# Side-chain replacements in a minibinder against a MaoC family dehydratase

The target is a MaoC family dehydratase from Actinomycetes.

Target sequence: MTRIIASADEARALIGEPLGVSEAILVDQTRIDDFADATDDHQWIHIDTEKARSSAFGGTIAHGYLTLSLLPRFASQIYRLDFGAARLNYGSNKVRYPTPVRSGSVLRATATLIDVRPAPQGTFVTARYTITADGAPKPACVAETITLVIA

Starting binder: SDWEEDREELLEMLEDNREMWRRVRIWWSKEYGVDEDLESMSDEELVDKVVEVKKKNGLGPGNVLKLKD

Predicted complex (target, then binder):
């Protein structure tokens, strides 16, 4: 169920409150290979299944940036900032990758708003996301993103 | 310095997932030929060893462990 947030005041009131959980996304080898092609990052740990099997990771892993890149899809399944004329991906604060994402992992995300403040063009909304692979004890990614909601 | 920043970041990563990153770094160091008792090293000793391995092998500072080909 997607939480609808209809104003800056409503967003501010929700700071600290868990907003929900996304649907699952499978990160299979095809997705990893496509991301490698898109970014020209073909390091063997991402694409060479035989060599990666003998590594400390036990198999190929996703690029950290691939996991981060899934945030817009995860976010759309958790909440919607339904005010202002537009929403721009302004930037991010700290991003961490506590656990590598093995090929075949199923990822889900949770989100919490942590800051809402005025901007010259509207409102900055900062959200913290935790992306977790099913069965993993630690997150795959923890990221703070900043959305500019243009008035 | 860039190397002090690298050391600090390597230590910070352990706060996220200590057991996993220690295991990866021990494996990585062994791939570069380290034959010391890495498992018994403290977190700081292991981080210092990783920095040493980078320097000896012409690898730069930075949080990405360049995997041996």
């Amino acid at each position: 169920m997607t939480r609808i947030i209809a104003s800056a005041d409503e967003a501010r009131a929700l700071i600290g409150e868990p907003l929900g959980v996304s649907e699952a996304i499978l990160v299979d080898q095809t997705r990893i290979d496509d991301f490698a092609d898109a970014t020209d990052d073909h390091q063997w740990i991402h694409i060479d299944t035989e060599k990666a099997r003998s590594s400390a990771f036990g198999g190929t892993i996703a690029h950290g940036y691939l996991t981060l890149s899934l945030l817009p899809r995860f976010a759309s399944q958790i909440y919607r900032l339904d005010f202002g004329a537009a929403r721009l991906n302004y930037g991010s604060n700290k991003v961490r990758y506590p656990t590598p994402v093995r090929s075949g992992s199923v990822l889900r995300a949770t989100a919490t708003l942590i800051d809402v403040r005025p901007a010259p063009q509207g409102t900055f909304v900062t959200a913290r996301y935790t992306i977790t692979a099913d069965g993993a004890p630690k997150p795959a990614c923890v990221a703070e993103t900043i959305t500019l909601v243009i008035a | 310095s860039d190397w002090e920043e690298d050391r600090e970041e390597l230590l910070e990563m352990l706060e996220d997932n200590r057991e996993m990153w220690r295991r990866v770094r021990i494996w990585w160091s062994k791939e570069y030929g380290v034959d010391e008792d890495l498992e018994s090293m403290s977190d700081e000793e292991l981080v210092d060893k990783v920095v040493e391995v980078k320097k000896k092998n012409g690898l730069g500072p930075g949080n990405v462990l360049k995997l041996k080909d």

All structures and binding effects described here come from computation, and none has been measured.

## 1. K30R

Computationally, the binder carrying K30R binds comparably to the starting design. Position 30 lies in the binder's second helix, where neither lysine nor arginine keeps a lasting contact with the target. The replacement also preserves a long, positively charged side chain, which probably explains why so little changes. The starting design remains the best design so far.

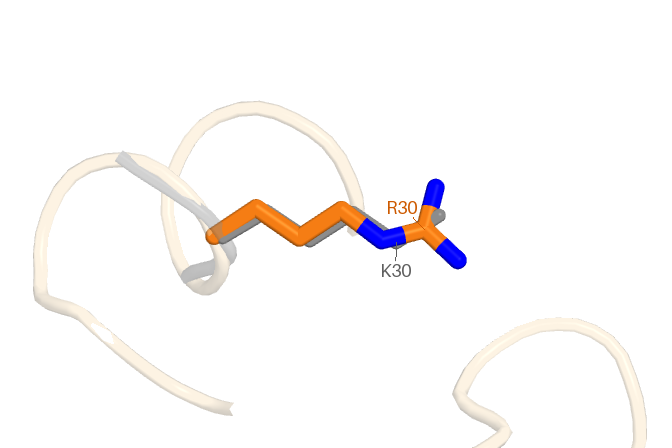
K30R, with the old side chain in gray and the new in orange; target residues, blue in these close-ups, are too distant to appear here. Here and below, any dashes link polar atoms that lie close in one sampled model; some don't hold up in repeat predictions, and the text doesn't count them.

## 2. K68W

K68W: a far worse binder, by prediction. K68 sits in the binder's C-terminal loop and only grazes target W44 and K51. With tryptophan there, the binder cannot be placed reliably on the target. The large ring may crowd this edge of the site, or the lysine may matter more than its light contacts suggest. K68 stays.

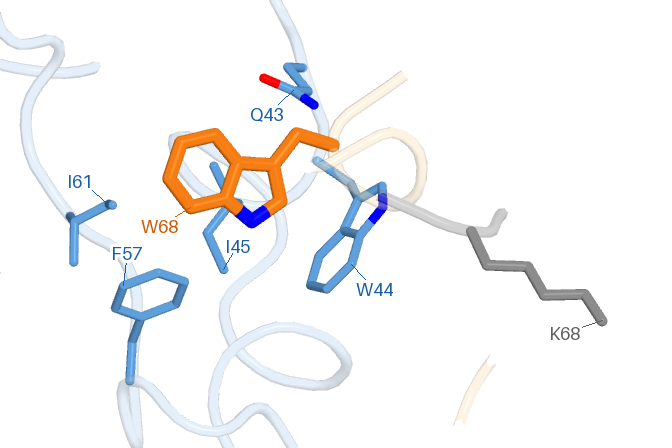
K68W superimposed on the earlier design's pose, with target Q43, W44, I45, F57 and I61.

## 3. K68L

Here is what K68L does to this binder: it sharply lowers predicted affinity. Leucine is much smaller than tryptophan, yet the binding geometry again becomes uncertain, so ring bulk alone is an unlikely cause. Both replacements trade a flexible, charged side chain for a hydrophobic one, which this loop may tolerate poorly. The lysine's faint contacts do not explain so large a loss, and the variant is dropped.

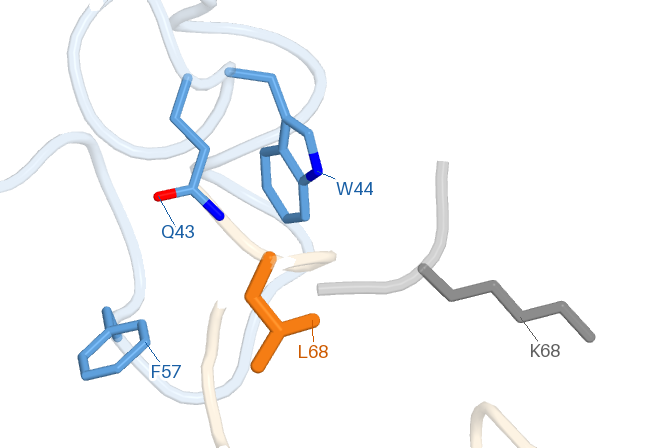
K68L overlaid on the earlier design's pose, beside target Q43, W44 and F57.

## 4. L67W

In the computation, the binder carrying L67W compares unfavorably with the best design so far. L67, also in the C-terminal loop, rests against W44 and I45, a hydrophobic pair on a target helix. The tryptophan variant has no dependable bound arrangement. Leucine's compact, branched shape plausibly fits this surface better than a broad, rigid ring, and it is retained.

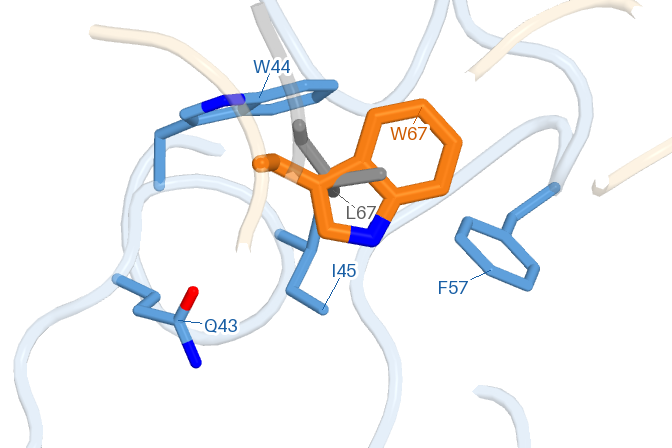
L67W with target Q43, W44, I45 and F57.

## 5. L67F

L67F: a weaker predicted binder. Phenylalanine keeps leucine's packing against target W44 and I45, reaches target F57 as well, and adds a backbone hydrogen bond to W44. These contacts do not account for the decline, which shows that touching more of the target need not improve a design. Since both aromatic replacements lose ground, the position seems to prefer the smaller aliphatic side chain. L67 stays.

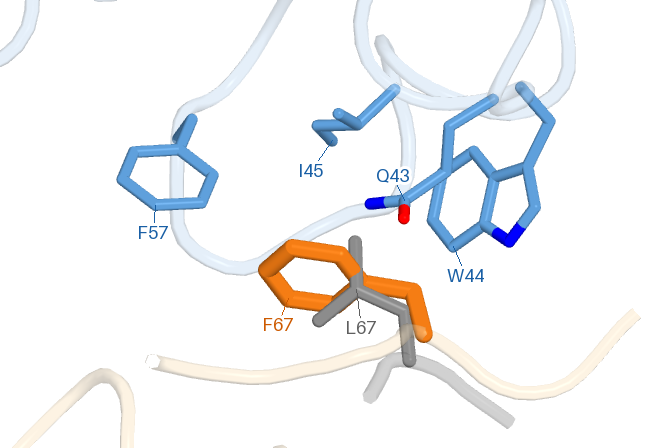
L67F beside target Q43, W44, I45 and F57.

## 6. W27F

The effect of W27F on this binder is a steep fall in computed affinity. W27 projects from the second helix and lies against target W44, S55 and A56. Phenylalanine is still aromatic, but the variant finds no well-defined position on the target. A single ring is probably too small to span the surface that tryptophan's fused rings cover. W27 is kept.

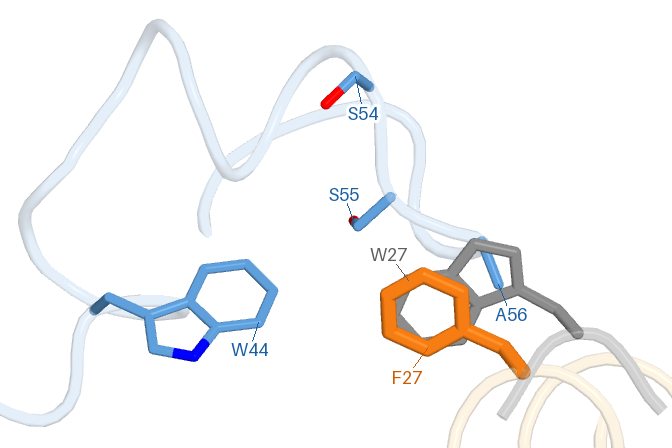
W27F with target W44, S54, S55 and A56.

## 7. N17Y

The binder carrying N17Y is computed to bind far less well than the best design so far. N17 sits in the loop between the binder's first two helices. Its small amide hydrogen-bonds to target T99 and the backbone of target P98, and it also leans on target K138. With tyrosine, the placement of the binder is unreliable. Tyrosine can form hydrogen bonds, but its hydroxyl likely lies too far out to reproduce these. The replacement is discarded.

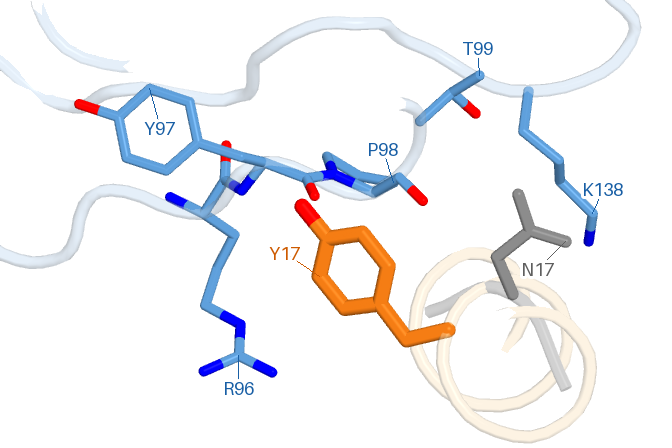
N17Y laid over the earlier design's pose, with target R96, Y97, P98, T99 and K138.

## 8. N17M

N17M: a much poorer binder in the model. Methionine is slimmer and more flexible than tyrosine, yet this variant also lacks a clear binding mode. Its side chain cannot donate a hydrogen bond, so the loss of asparagine's polar links to target P98 and T99 is a reasonable explanation. N17 remains.

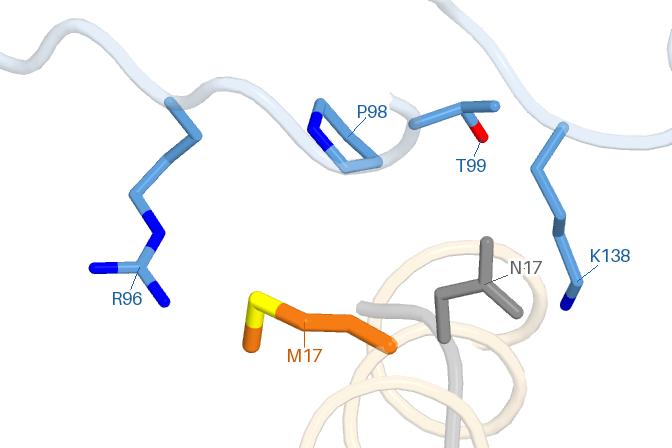
N17M superimposed on the earlier design's pose, near target R96, P98, T99 and K138.

## 9. R23V

Here is what R23V does: it lowers the expected affinity. R23, in the binder's second helix, only brushes target A56, but with valine the bound arrangement becomes uncertain. So light a contact offers little explanation. Valine is uncharged and branches close to the backbone, and either property might be unfavorable at this point in the helix. The starting design is still the best design so far.

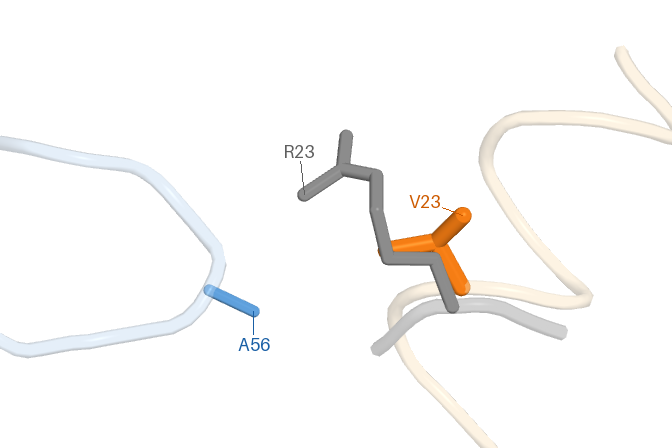
R23V next to target A56.

## 10. K66P

Computationally, the binder carrying K66P compares favorably with the best design so far. Neither lysine nor proline at this loop position holds a contact with the target. The gains appear elsewhere: binder L65 now meets target F57, and binder E12 forms a salt bridge with target R96. Proline restricts the backbone, so it may steady the loop that presents L65 and L67, although removing a positive charge could also contribute. K66P is carried forward.

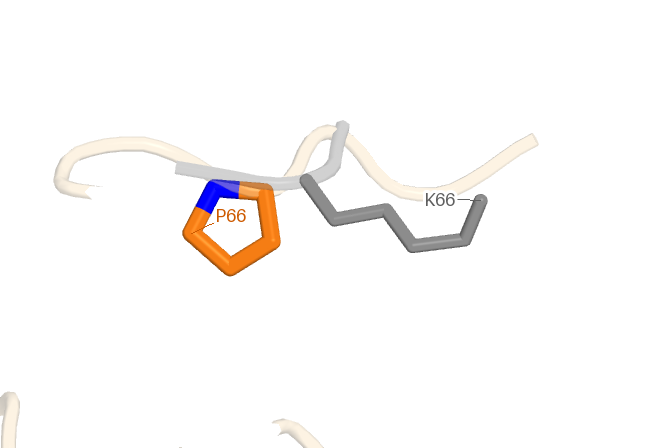
K66P, with no target residue near enough to be drawn.

## 11. S29A

S29A, added to the K66P design: essentially no change in predicted binding. Position 29 is in the binder's second helix and makes no persistent target contact as either serine or alanine. Binder W21 picks up packing against target P100, but this brings no clear benefit. Alanine's general preference for helices does not appear to help either, so S29 stays.

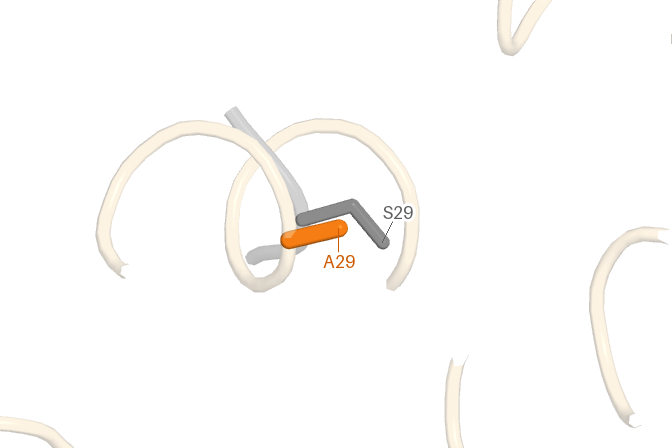
S29A, with no target residue within drawing distance.

## 12. N17W

What N17W does to the K66P design is to cut its modelled affinity severely. Asparagine's hydrogen bonds to target P98 and T99 give way to a complex with no trustworthy geometry. Tryptophan does carry a hydrogen-bond donor, but on a bulky ring that probably cannot present it where the short amide does. The variant is set aside.

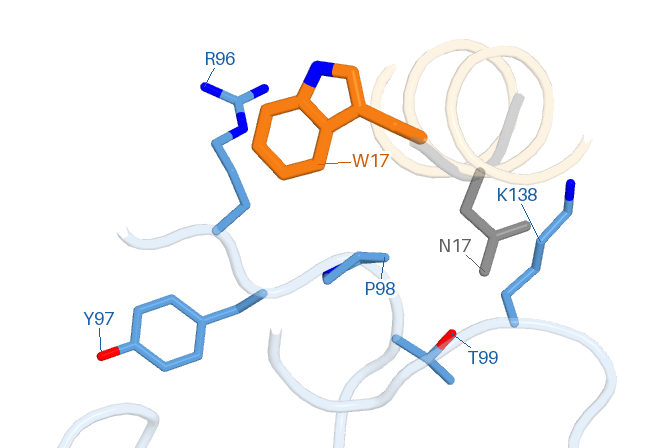
N17W overlaid on the earlier design's pose, with target R96, Y97, P98, T99 and K138.

## 13. R25M

The binder carrying R25M is predicted to bind better than the best design so far. Position 25, in the second helix, has no stable target contact before or after. Binder W21, one helical turn away, gains packing against target F57 and P100, while binder L65 loses its contact with F57.

Methionine may help seat the W21 ring, or shedding a positive charge may suit a site bearing lysines and an arginine. The P100 contact alone is an unlikely cause, since it also appears with S29A. R25M is kept, giving R25M+K66P.

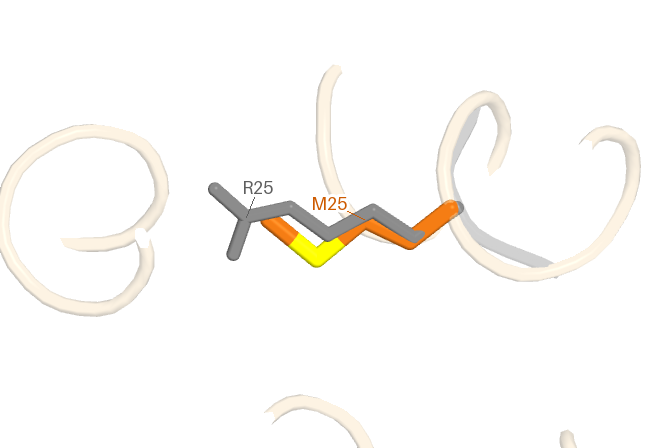
R25M, with no target residue close enough to show.

## 14. N17A

N17A: a far weaker binder, as computed. Alanine is too small for crowding to be a likely problem, yet the binder again has no reliable placement. What alanine shares with tyrosine, methionine and tryptophan is the absence of the short amide. The simplest inference is that this position depends on precisely placed hydrogen bonds to the target loop at P98 and T99. R25M+K66P remains the best design so far.

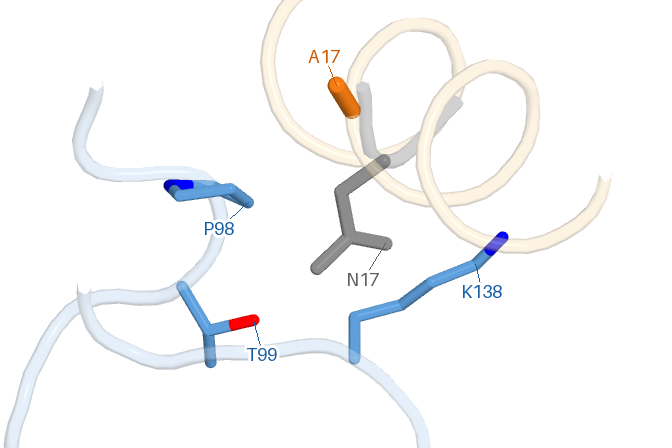
N17A laid over the earlier design's pose, beside target P98, T99 and K138.

## 15. M20I

Here is what M20I does to this binder: it raises predicted affinity. Position 20, in the second helix, presses against target P100 with either side chain. Isoleucine is similarly hydrophobic but less flexible, so it may lose less freedom on settling against the proline ring. Binder E9 also gains a salt bridge with target R96, and the benefit could come from either effect. M20I is carried forward, giving M20I+R25M+K66P.

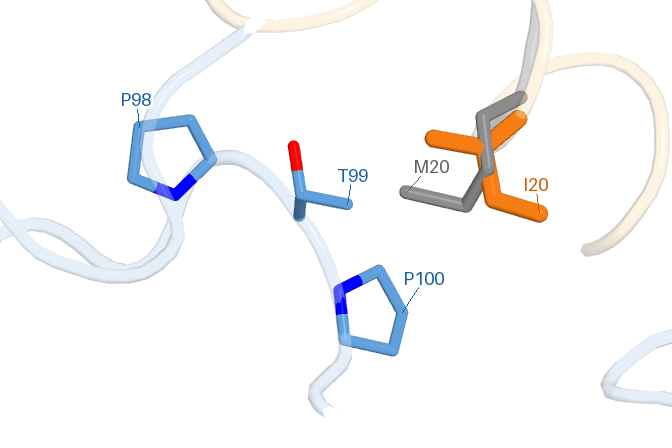
M20I with target P98, T99 and P100.

## 16. R23D

In the model, the binder carrying R23D binds about as well as the best design so far. Aspartate, like arginine, merely skims target A56. Reversing the charge has little effect, so the earlier loss with valine is unlikely to reflect a need for positive charge. The position may prefer a polar side chain or dislike valine's branching, though the two variants are made in different backgrounds. R23 is retained.

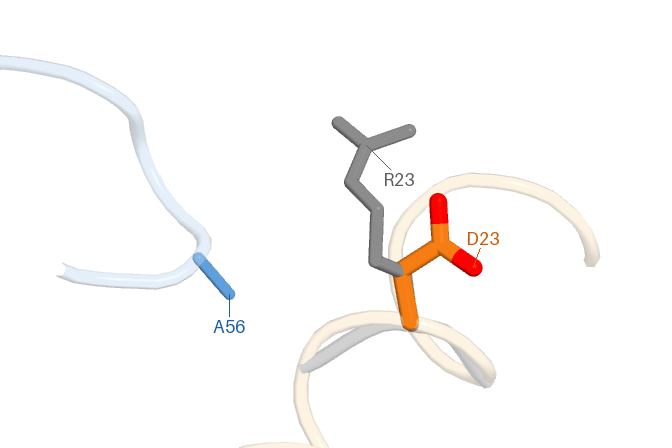
R23D beside target A56.

## 17. W27H

W27H: a far worse predicted binder. Histidine still lies against target S55 and A56 but no longer reaches target W44. The salt bridge between binder E9 and target R96 also disappears, and new contacts from binder V24 to target A56 and from binder L67 to target Q43 do not compensate. Together with W27F, this suggests that the position needs tryptophan's full ring system to extend to W44. W27 stays.

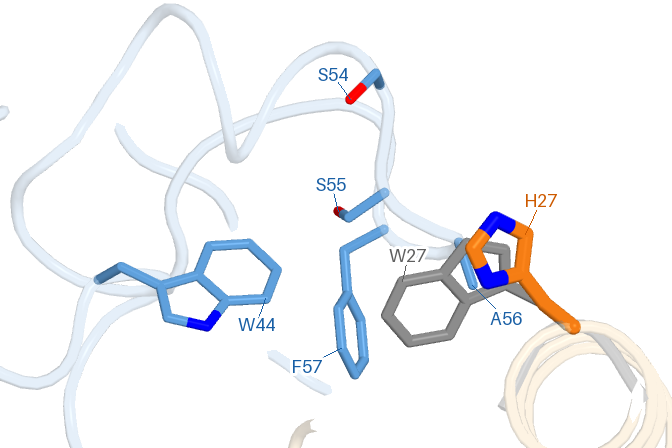
W27H with target W44, S54, S55, A56 and F57.

## The resulting design

The best design overall is M20I+R25M+K66P. It is predicted to bind far better than the starting design, and its interface is modelled with confidence.

Final binder: SDWEEDREELLEMLEDNREIWRRVMIWWSKEYGVDEDLESMSDEELVDKVVEVKKKNGLGPGNVLPLKD

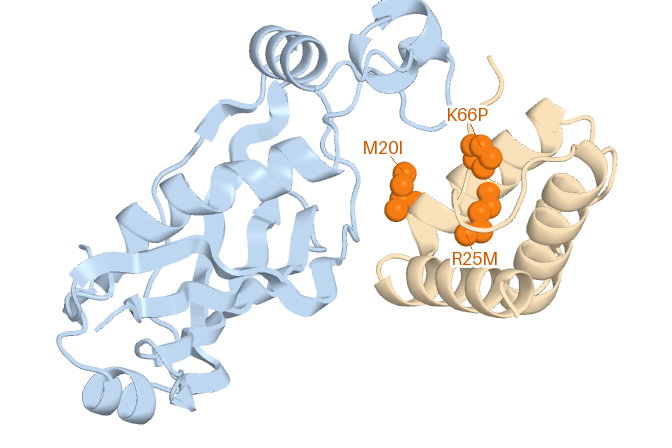
The whole final complex, with the target in pale blue, the binder in pale orange and the side chains of M20I+R25M+K66P as orange spheres.

## What this target wants from a binder

The predictions favor acidic side chains on the binder's first helix, facing a positively charged target strand. Binder E9, E12 and D16 form salt bridges with target R96, and E12 also pairs with target K94, although no variant tests these positions directly. At binder position 17, asparagine is strongly favored over every alternative tried. In the final complex it hydrogen-bonds to target T99 and rests against target K138.

Along the second helix, the predictions favor hydrophobic side chains of well-matched shape. Binder I20 covers target P100, and binder V24 meets target F57. Binder W21 touches both while hydrogen-bonding to the backbone of target P98. Position 27 does best as tryptophan, spanning target W44, S55 and A56.

In the C-terminal loop, leucine is favored at 67, against target W44 and I45, and lysine at 68. Binder K68 and D69 add backbone hydrogen bonds to target W44 and K51, respectively. Binder M25 and P66 improve predicted binding without steady target contacts of their own, so positions just outside the interface deserve attention.

The predictions argue against giving up the amide at binder position 17, placing valine at 23, shrinking the ring at 27, or introducing aromatic side chains at 67 or hydrophobic ones at 68.